Mutations in a nanobody designed against SdhE

The target is the FAD assembly factor SdhE from Hyphomicrobiales: MQEQGDKKQQDNTAAAERRKRLVFRAWHRGIREMDLLLGCYADKHINTLDEEQLQALEHIMSYEDSDLLCFFMGEIAIPANIDHKLFHDILACRQRAE

The starting nanobody, numbered sequentially along its chain, is: QVQLQESGGGTVQPGGSLKLSCSAAPEPLTVILNMGWFRQAPGQEREFVAGISMIFGRTYYADSVKGRFTISRDNAMNAVYLQMNSVKAEDTAVYYCAASAYILEGSVGYYYTYWGQGTQVTVSS

Predicted starting complex, target first:
């Protein structure tokens, strides 16, 4: 029996729990606009994101909702370390859903 | 990178109503964030009238038009409308549709960067 298979199963389980927590956090921000924006994106995409994309999503979600709202409203420039493709894809996902 | 087309301008009597329309044609990889209306009367600076977030649906109005004008959106058409009720002589102006957008590759239009050609609204007895 392969020791590698057991380790890979544990890594996959940890990765699945991480994605589950991100979806939960995305839906439970506390501001309806942000819940809908991030939650809808996470529901559609969380299981297809690679590690870099997950890190980028976690980074965006580390901001307070007041700052994020200003970013997504276009009122304030996004910080340079926010992933621009992810930011675009979040906006595009919400625009289509409406 | 966003083309805007206004329509619906014309002459209306004081106390009457008029509806302006604006449609946007964004290029690929462009997300429209906000759309709105500005106006400019002869000899005056352009002033904000009304705006709407295309992402969130929040609406904003200049104090001078609150309660009389209503902005609304149609996201499927990338369009906004300005319902002008109880119009006054002071509402006579060229009305411009404006938009802000996020373009992939890091450019965010934090101000209304895209403008239509304008449509004349004249309030006269």
């Amino acid at each position: 029996m392969q020791e590698q298979g057991d380790k890979k199963q544990q890594d996959n389980t940890a990765a699945a729990e991480r994605r589950k927590r991100l979806v939960f956090r995305a839906w439970h921000r506390g501001i309806r606009e942000m819940d809908l924006l991030l939650g809808c994106y996470a529901d559609k995409h969380i299981n297809t994101l690679d590690e870099e994309q997950l890190q980028a999503l976690e980074h965006i979600m580390s901001y307070e909702d007041s700052d994020l709202l200003c970013f997504f409203m276009g009122e304030i420039a996004i910080p340079a370390n926010i992933d621009h493709k992810l930011f675009h894809d979040i906006l595009a996902c919400r625009q289509r859903a409406e | 990178q966003v083309q805007l087309q206004e329509s619906g301008g014309g002459t209306v009597q004081p106390g009457g109503s008029l509806k302006l329309s604006c449609s946007a044609a964004p290029e690929p990889l462009t997300v429209i964030l906000n759309m709105g209306w500005f106006r400019q009367a002869p000899g005056q600076e352009r002033e904000f009238v009304a705006g709407i977030s295309m992402i969130f649906g929040r609406t904003y109005y200049a104090d001078s038009v609150k309660g009389r004008f209503t902005i609304s959106r149609d996201n499927a058409m990338n369009a906004v409308y300005l319902q002008m009720n109880s119009v006054k002589a002071e509402d006579t102006a060229v009305y411009y549709c404006a938009a802000s957008a996020y373009i992939l590759e890091g450019s965010v239009g934090y101000y209304y960067t895209y403008w239509g050609q304008g449509t004349q609204v004249t309030v006269s007895s």

All structures and effects on binding described here are computed predictions, and none has been checked by experiment.

1. Y102F, in CDR3 of the binder, is superior to the starting design by the score. The tyrosine donates or accepts a hydrogen bond at target H84 and rests against F87, H88 and L91. Phenylalanine gives up that bond but packs against all four residues and also target I78. This largely nonpolar and aromatic patch appears to suit a plain ring better than one bearing a hydroxyl. The mutant becomes the parent, the design on which further mutations are made.

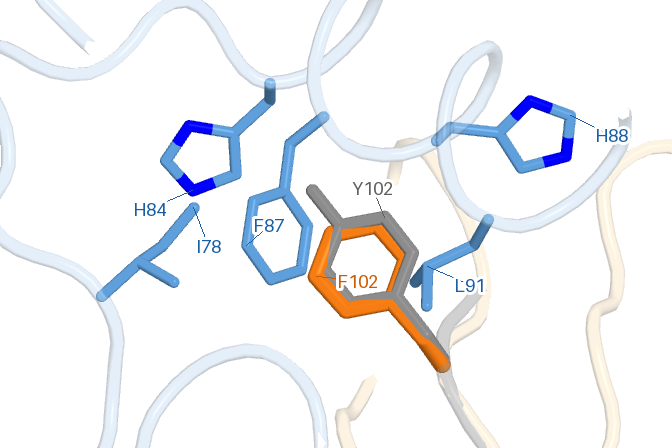
Y102F among target I78, H84, F87, H88 and L91, with the old side chain gray, the new one orange and the target residues blue. Dashes in these pictures mark polar contacts in a single prediction; some don't hold up in repeat predictions, and the text doesn't count them.

2. S100R, also in CDR3, is computed to be favorable. Serine has no lasting contact with the target, whereas the longer arginine hydrogen-bonds to the backbone of target G74, probably anchoring that loop. Nearby, binder G109 gains a backbone hydrogen bond to target H84 and binder Y111 meets A77, while binder F102 leaves L91 and Y110 leaves G74 and I76. R100 is carried forward.

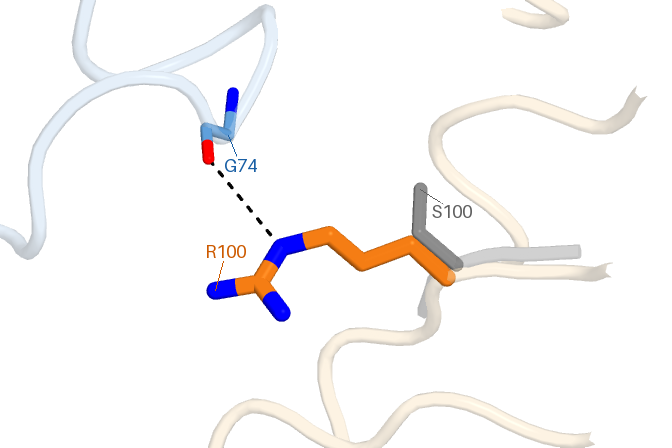
S100R beside target G74.

3. By the score, T30I+Y111R is inferior to the parent. Either residue at CDR1 position 30 only grazes target H88 and Q95. In CDR3, Y111 lies against target A77 and hydrogen-bonds to the backbone of I78; arginine bonds to the G74 backbone instead and contacts G74, I76 and A77. Losing the bond to I78 may be the cost, although the two mutations are not separated.

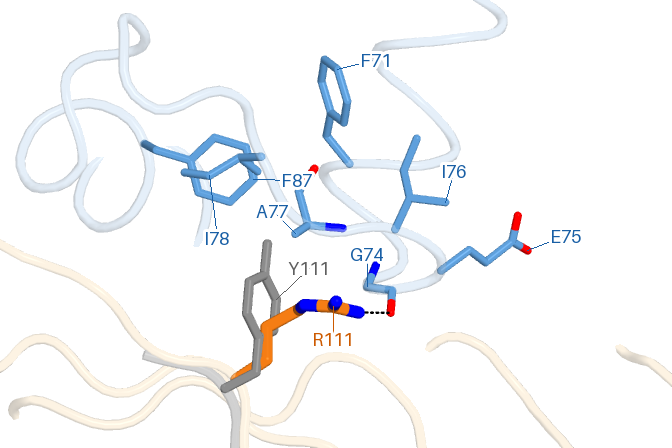
Y111R with target F71, F87 and the stretch from G74 to I78.

4. G109V, in CDR3, is computed to be strongly unfavorable. Valine keeps the backbone hydrogen bond to target H84 and adds packing against I78 and H84, but binder L104 loses contact with H84 and binder L33 with target L91. A branched side chain here may displace its neighbors, or disfavor a loop shape that glycine adopts easily.

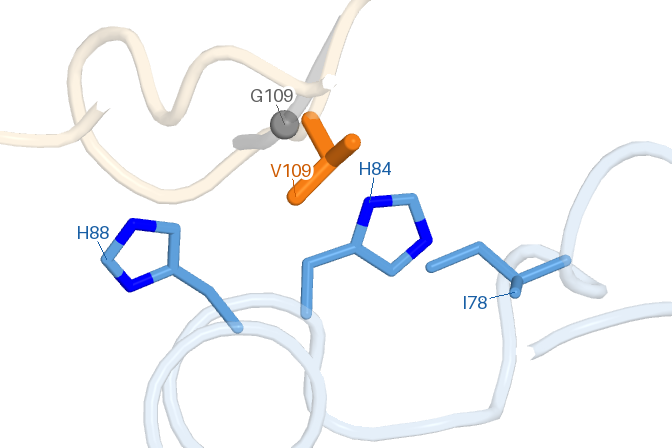
G109V near target I78, H84 and H88.

5. The double mutant I55T+T113D is superior by the score. In CDR2, I55 contacts only target L91. Threonine retains that contact, adds R94 and hydrogen-bonds to Q95, a plausible fit for a spot where nonpolar and polar residues meet. CDR3 position 113 has no stable target contact before or after, but neither mutation can be credited alone. Both enter the parent.

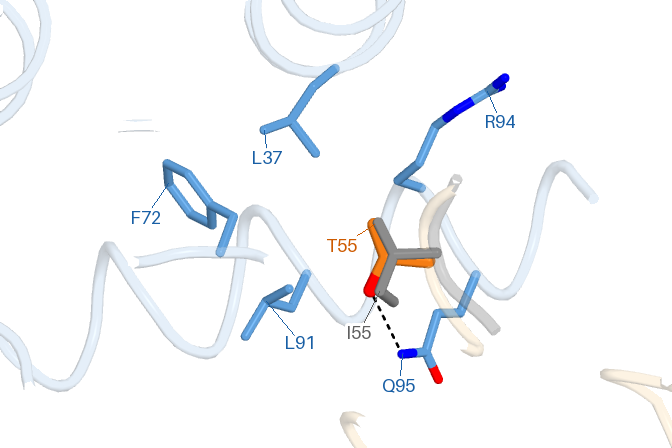
I55T with target L37, F72, L91, R94 and Q95.

6. I32V+S107K, spanning CDR1 and CDR3, is computed to be unfavorable. Binder residue 32 keeps its backbone hydrogen bond to target Q95, and residue 107 remains at the fringe, near H84. Elsewhere, binder L29 loses its backbone bond to target H88, and Y111 switches its hydrogen bond from the target backbone at I78 to F71. Contacts at the mutated positions do not explain the result.

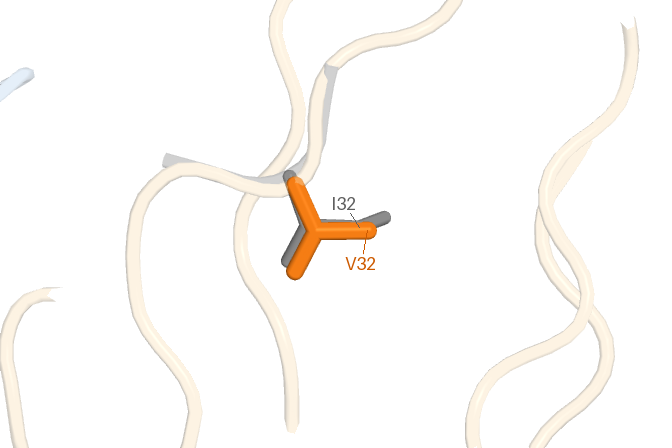
I32V, with no target residue near enough to be drawn.

7. F56I, in CDR2, gives a mutant that is inferior by the score. The phenyl ring spans target E33, L37, L69, F72 and M73, and the smaller isoleucine no longer reaches L37 or F72. The salt bridge from binder R58 to target E33 also disappears, as does the bond from binder T55 to Q95. The ring seems both to fill this hydrophobic patch and to hold its neighbors in place.

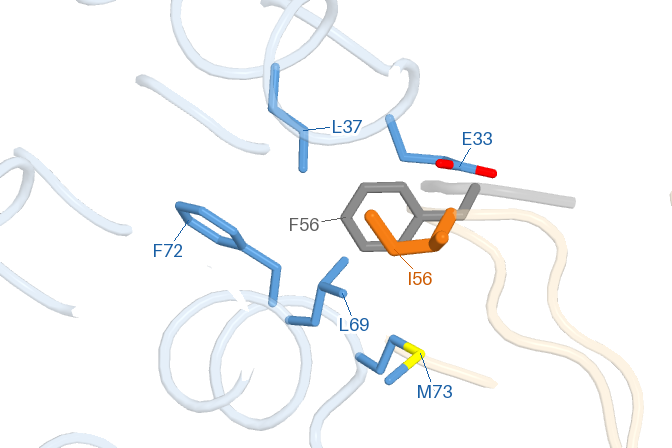
F56I against target E33, L37, L69, F72 and M73.

8. R58L+G109S is far inferior to the parent by the score. In the parent, R58 of CDR2 pairs with target E33 and lies along M73, while the G109 backbone bonds to target H84. The mutant cannot be placed reliably on the target, so its contacts are unknown. Leucine cannot form a salt bridge, but either mutation could be responsible.

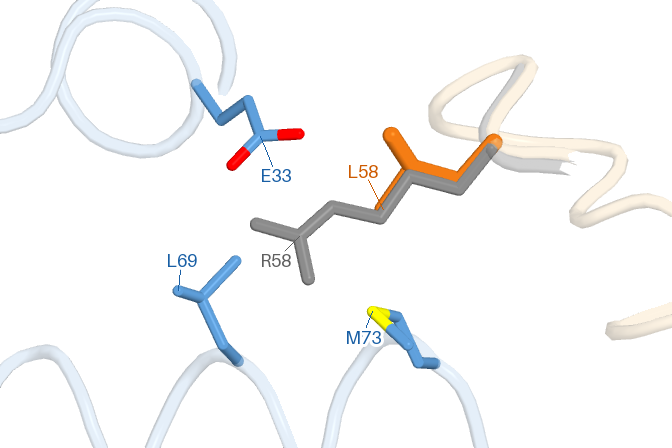
R58L, overlaid on the parent's pose, with target E33, L69 and M73.

9. The combination N34D+S53Y is computed to be unfavorable. N34 of CDR1 hydrogen-bonds to the backbone of target M73; aspartate, which lacks the amide donor, holds no steady contact. In CDR2, S53 only brushes M73, whereas tyrosine packs against it and bonds to target E75. Binder R100 also gains a bond to the M73 backbone. The lost amide, the new charge or the added bulk may outweigh these gains.

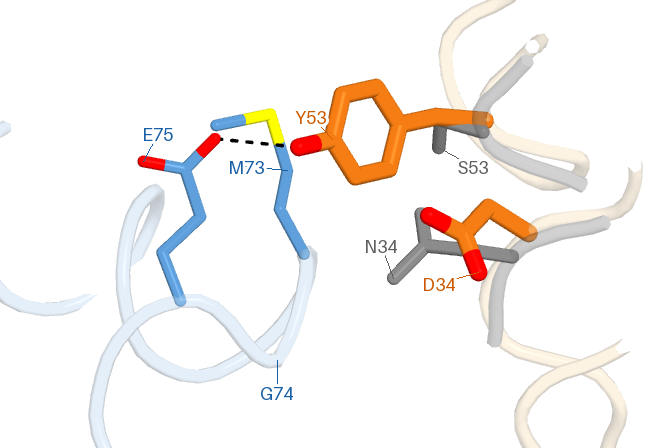
N34D+S53Y beside target M73, G74 and E75.

10. Made alone, S53I is inferior by the score. Isoleucine turns serine's glancing contact with target M73 into packing, and no other contact changes. The contacts offer no clear explanation, though the position may have room only for a small residue.

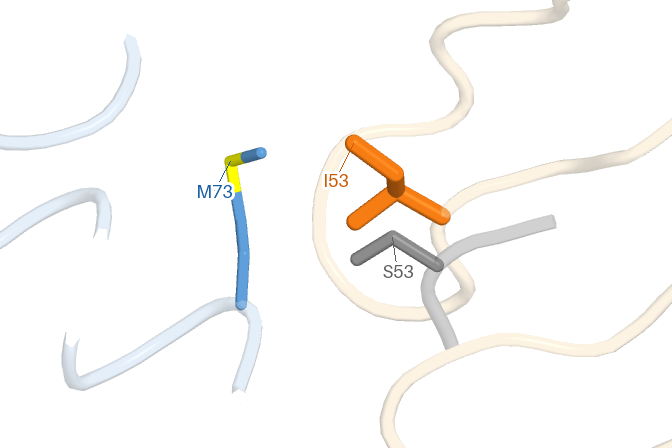
S53I next to target M73.

11. T55S+L104N is computed to be highly unfavorable. Serine keeps the hydrogen bond to target Q95 but, lacking threonine's methyl group, loses the packing against L91 and R94. In CDR3, L104 covers target H84, K85 and H88, and asparagine retains only the last two. Binder L29 also loses its bond to H88. Both mutations remove nonpolar surface, which may account for the decline.

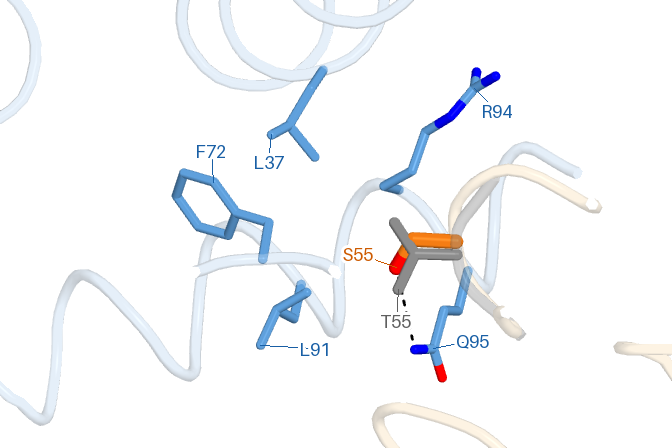
T55S, from T55S+L104N, with target L37, F72, L91, R94 and Q95.

12. By the score, T55S+L104F is far inferior to the parent. Serine again bonds to target Q95 and loses threonine's packing, this time adding a backbone hydrogen bond to R94. Phenylalanine touches the same three target residues as leucine, so the contacts say little about so large an effect. Leucine's shape may matter, but T55S is common to both double mutants and could contribute.

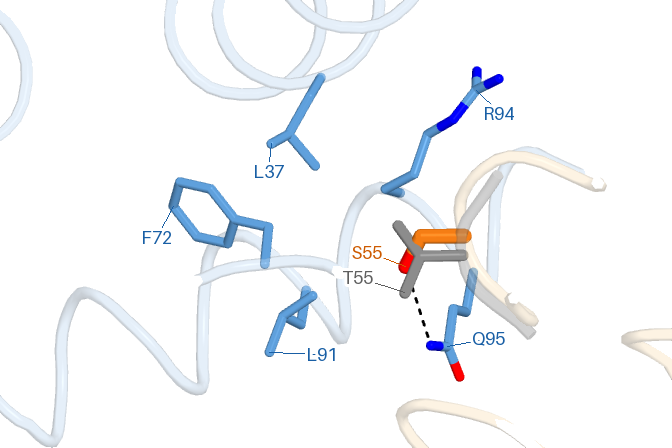
T55S, from T55S+L104F, with target L37, F72, L91, R94 and Q95.

13. T55A is computed to be roughly neutral, and the parent keeps threonine. Alanine makes only marginal contact with target L91, R94 and Q95, while binder L33 picks up target F87 and binder S53 picks up M73. The threonine's hydrogen bond and packing thus appear dispensable. This points to position 104 as the likelier source of the two preceding losses, although T55S is not tested alone.

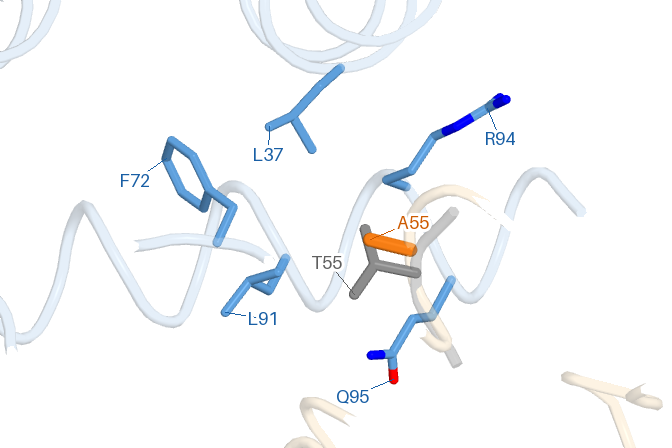
T55A with target L37, F72, L91, R94 and Q95.

14. The S53R mutant is far inferior by the score. Where serine scarcely reaches target M73, arginine packs against it and forms a salt bridge with E75. Tyrosine, isoleucine and arginine all add contacts here, and all occur in inferior mutants. Crowding is a plausible common cause, perhaps compounded for arginine by the cost of removing water from its charge.

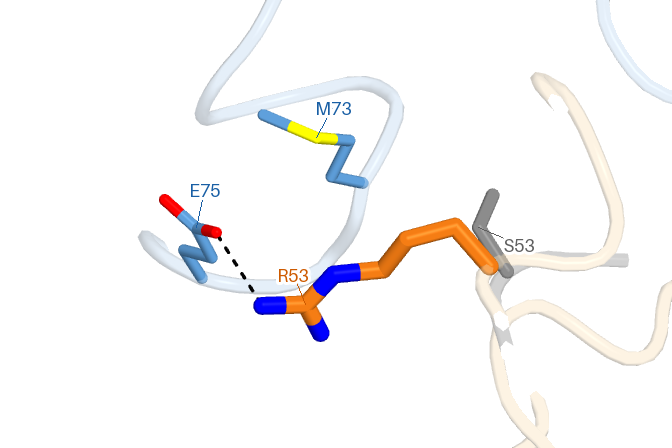
S53R with target M73 and E75.

15. R58I+G109S is computed to be strongly unfavorable. Isoleucine preserves the contact with target M73 but not the salt bridge to E33, and S109 lacks glycine's backbone bond to target H84. In CDR1, L29 and V31 lose contacts with target H88 and A92, respectively. The loss of polar anchors in two loops probably matters, in proportions this mutant cannot resolve.

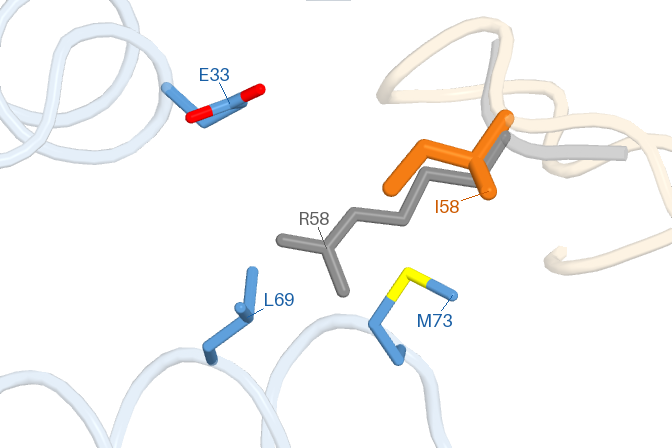
R58I with target E33, L69 and M73.

16. Compared with the parent, F56Y+Y60V is greatly inferior by the score. Y56 still meets target E33, L37 and M73 but loses L69 and F72, perhaps because a hydroxyl is poorly accommodated among nonpolar side chains. Binder Y60 lightly touches target M73 and E75, and valine makes no persistent contact. Either CDR2 mutation may carry the penalty.

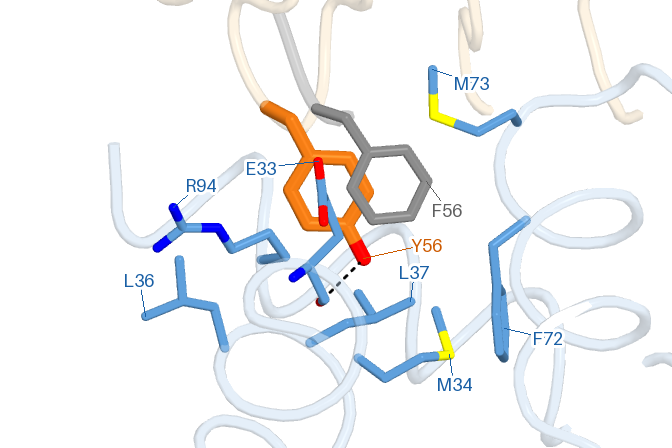
F56Y among target E33, M34, L36, L37, F72, M73 and R94.

17. G109L is computed to be highly unfavorable. Leucine keeps the backbone bond to target H84 and packs against I78, H84, F87 and H88, the very residues that binder F102 occupies. F102 loses H84, binder R100 loses its bond to G74, and binder L33 leaves L91. As with valine, a side chain here seems to compete with contacts already in place.

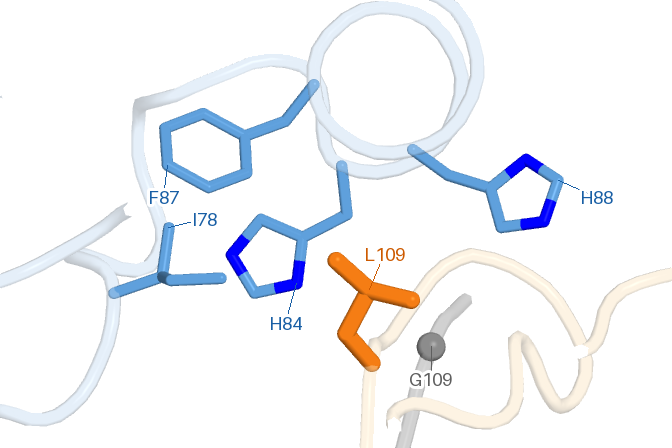
G109L against target I78, H84, F87 and H88.

The best design is mutant 5, which carries I55T+S100R+Y102F+T113D. It is far superior to the starting nanobody by the score, and its interface is predicted with confidence. Its sequence is: QVQLQESGGGTVQPGGSLKLSCSAAPEPLTVILNMGWFRQAPGQEREFVAGISMTFGRTYYADSVKGRFTISRDNAMNAVYLQMNSVKAEDTAVYYCAARAFILEGSVGYYYDYWGQGTQVTVSS

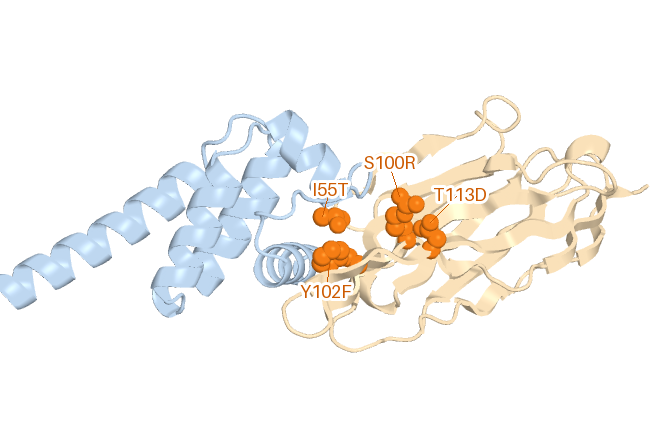
The final complex, with the target pale blue, the binder pale orange and the side chains that differ from the start as orange spheres.

The predictions favor a binder that sets a phenyl ring on each of two largely hydrophobic patches of SdhE. Binder F56 covers target L37, L69, F72 and M73, with R58 alongside to pair with target E33. Binder F102 covers target I78, H84, F87 and H88, with the aliphatic L104 alongside on H84, K85 and H88. Hydrogen bonds from binder N34, R100 and Y111 hold the target backbone at M73, G74 and I78, while the nonpolar V31 and L33 of CDR1 rest on target L91. Single mutations support F56, R100 and F102; the case for N34, R58, L104 and Y111 rests on double mutants.

The predictions also favor keeping binder positions 53 and 109 small, as serine and glycine, whereas position 55 accepts threonine or alanine about equally. They argue against adding bulk at 53 or 109, against exchanging the ring at 56 for a smaller branched side chain and, less certainly, against removing the charge at 58 or replacing the leucine at 104. On this surface, a larger side chain often gains contacts while lowering the predicted quality of binding.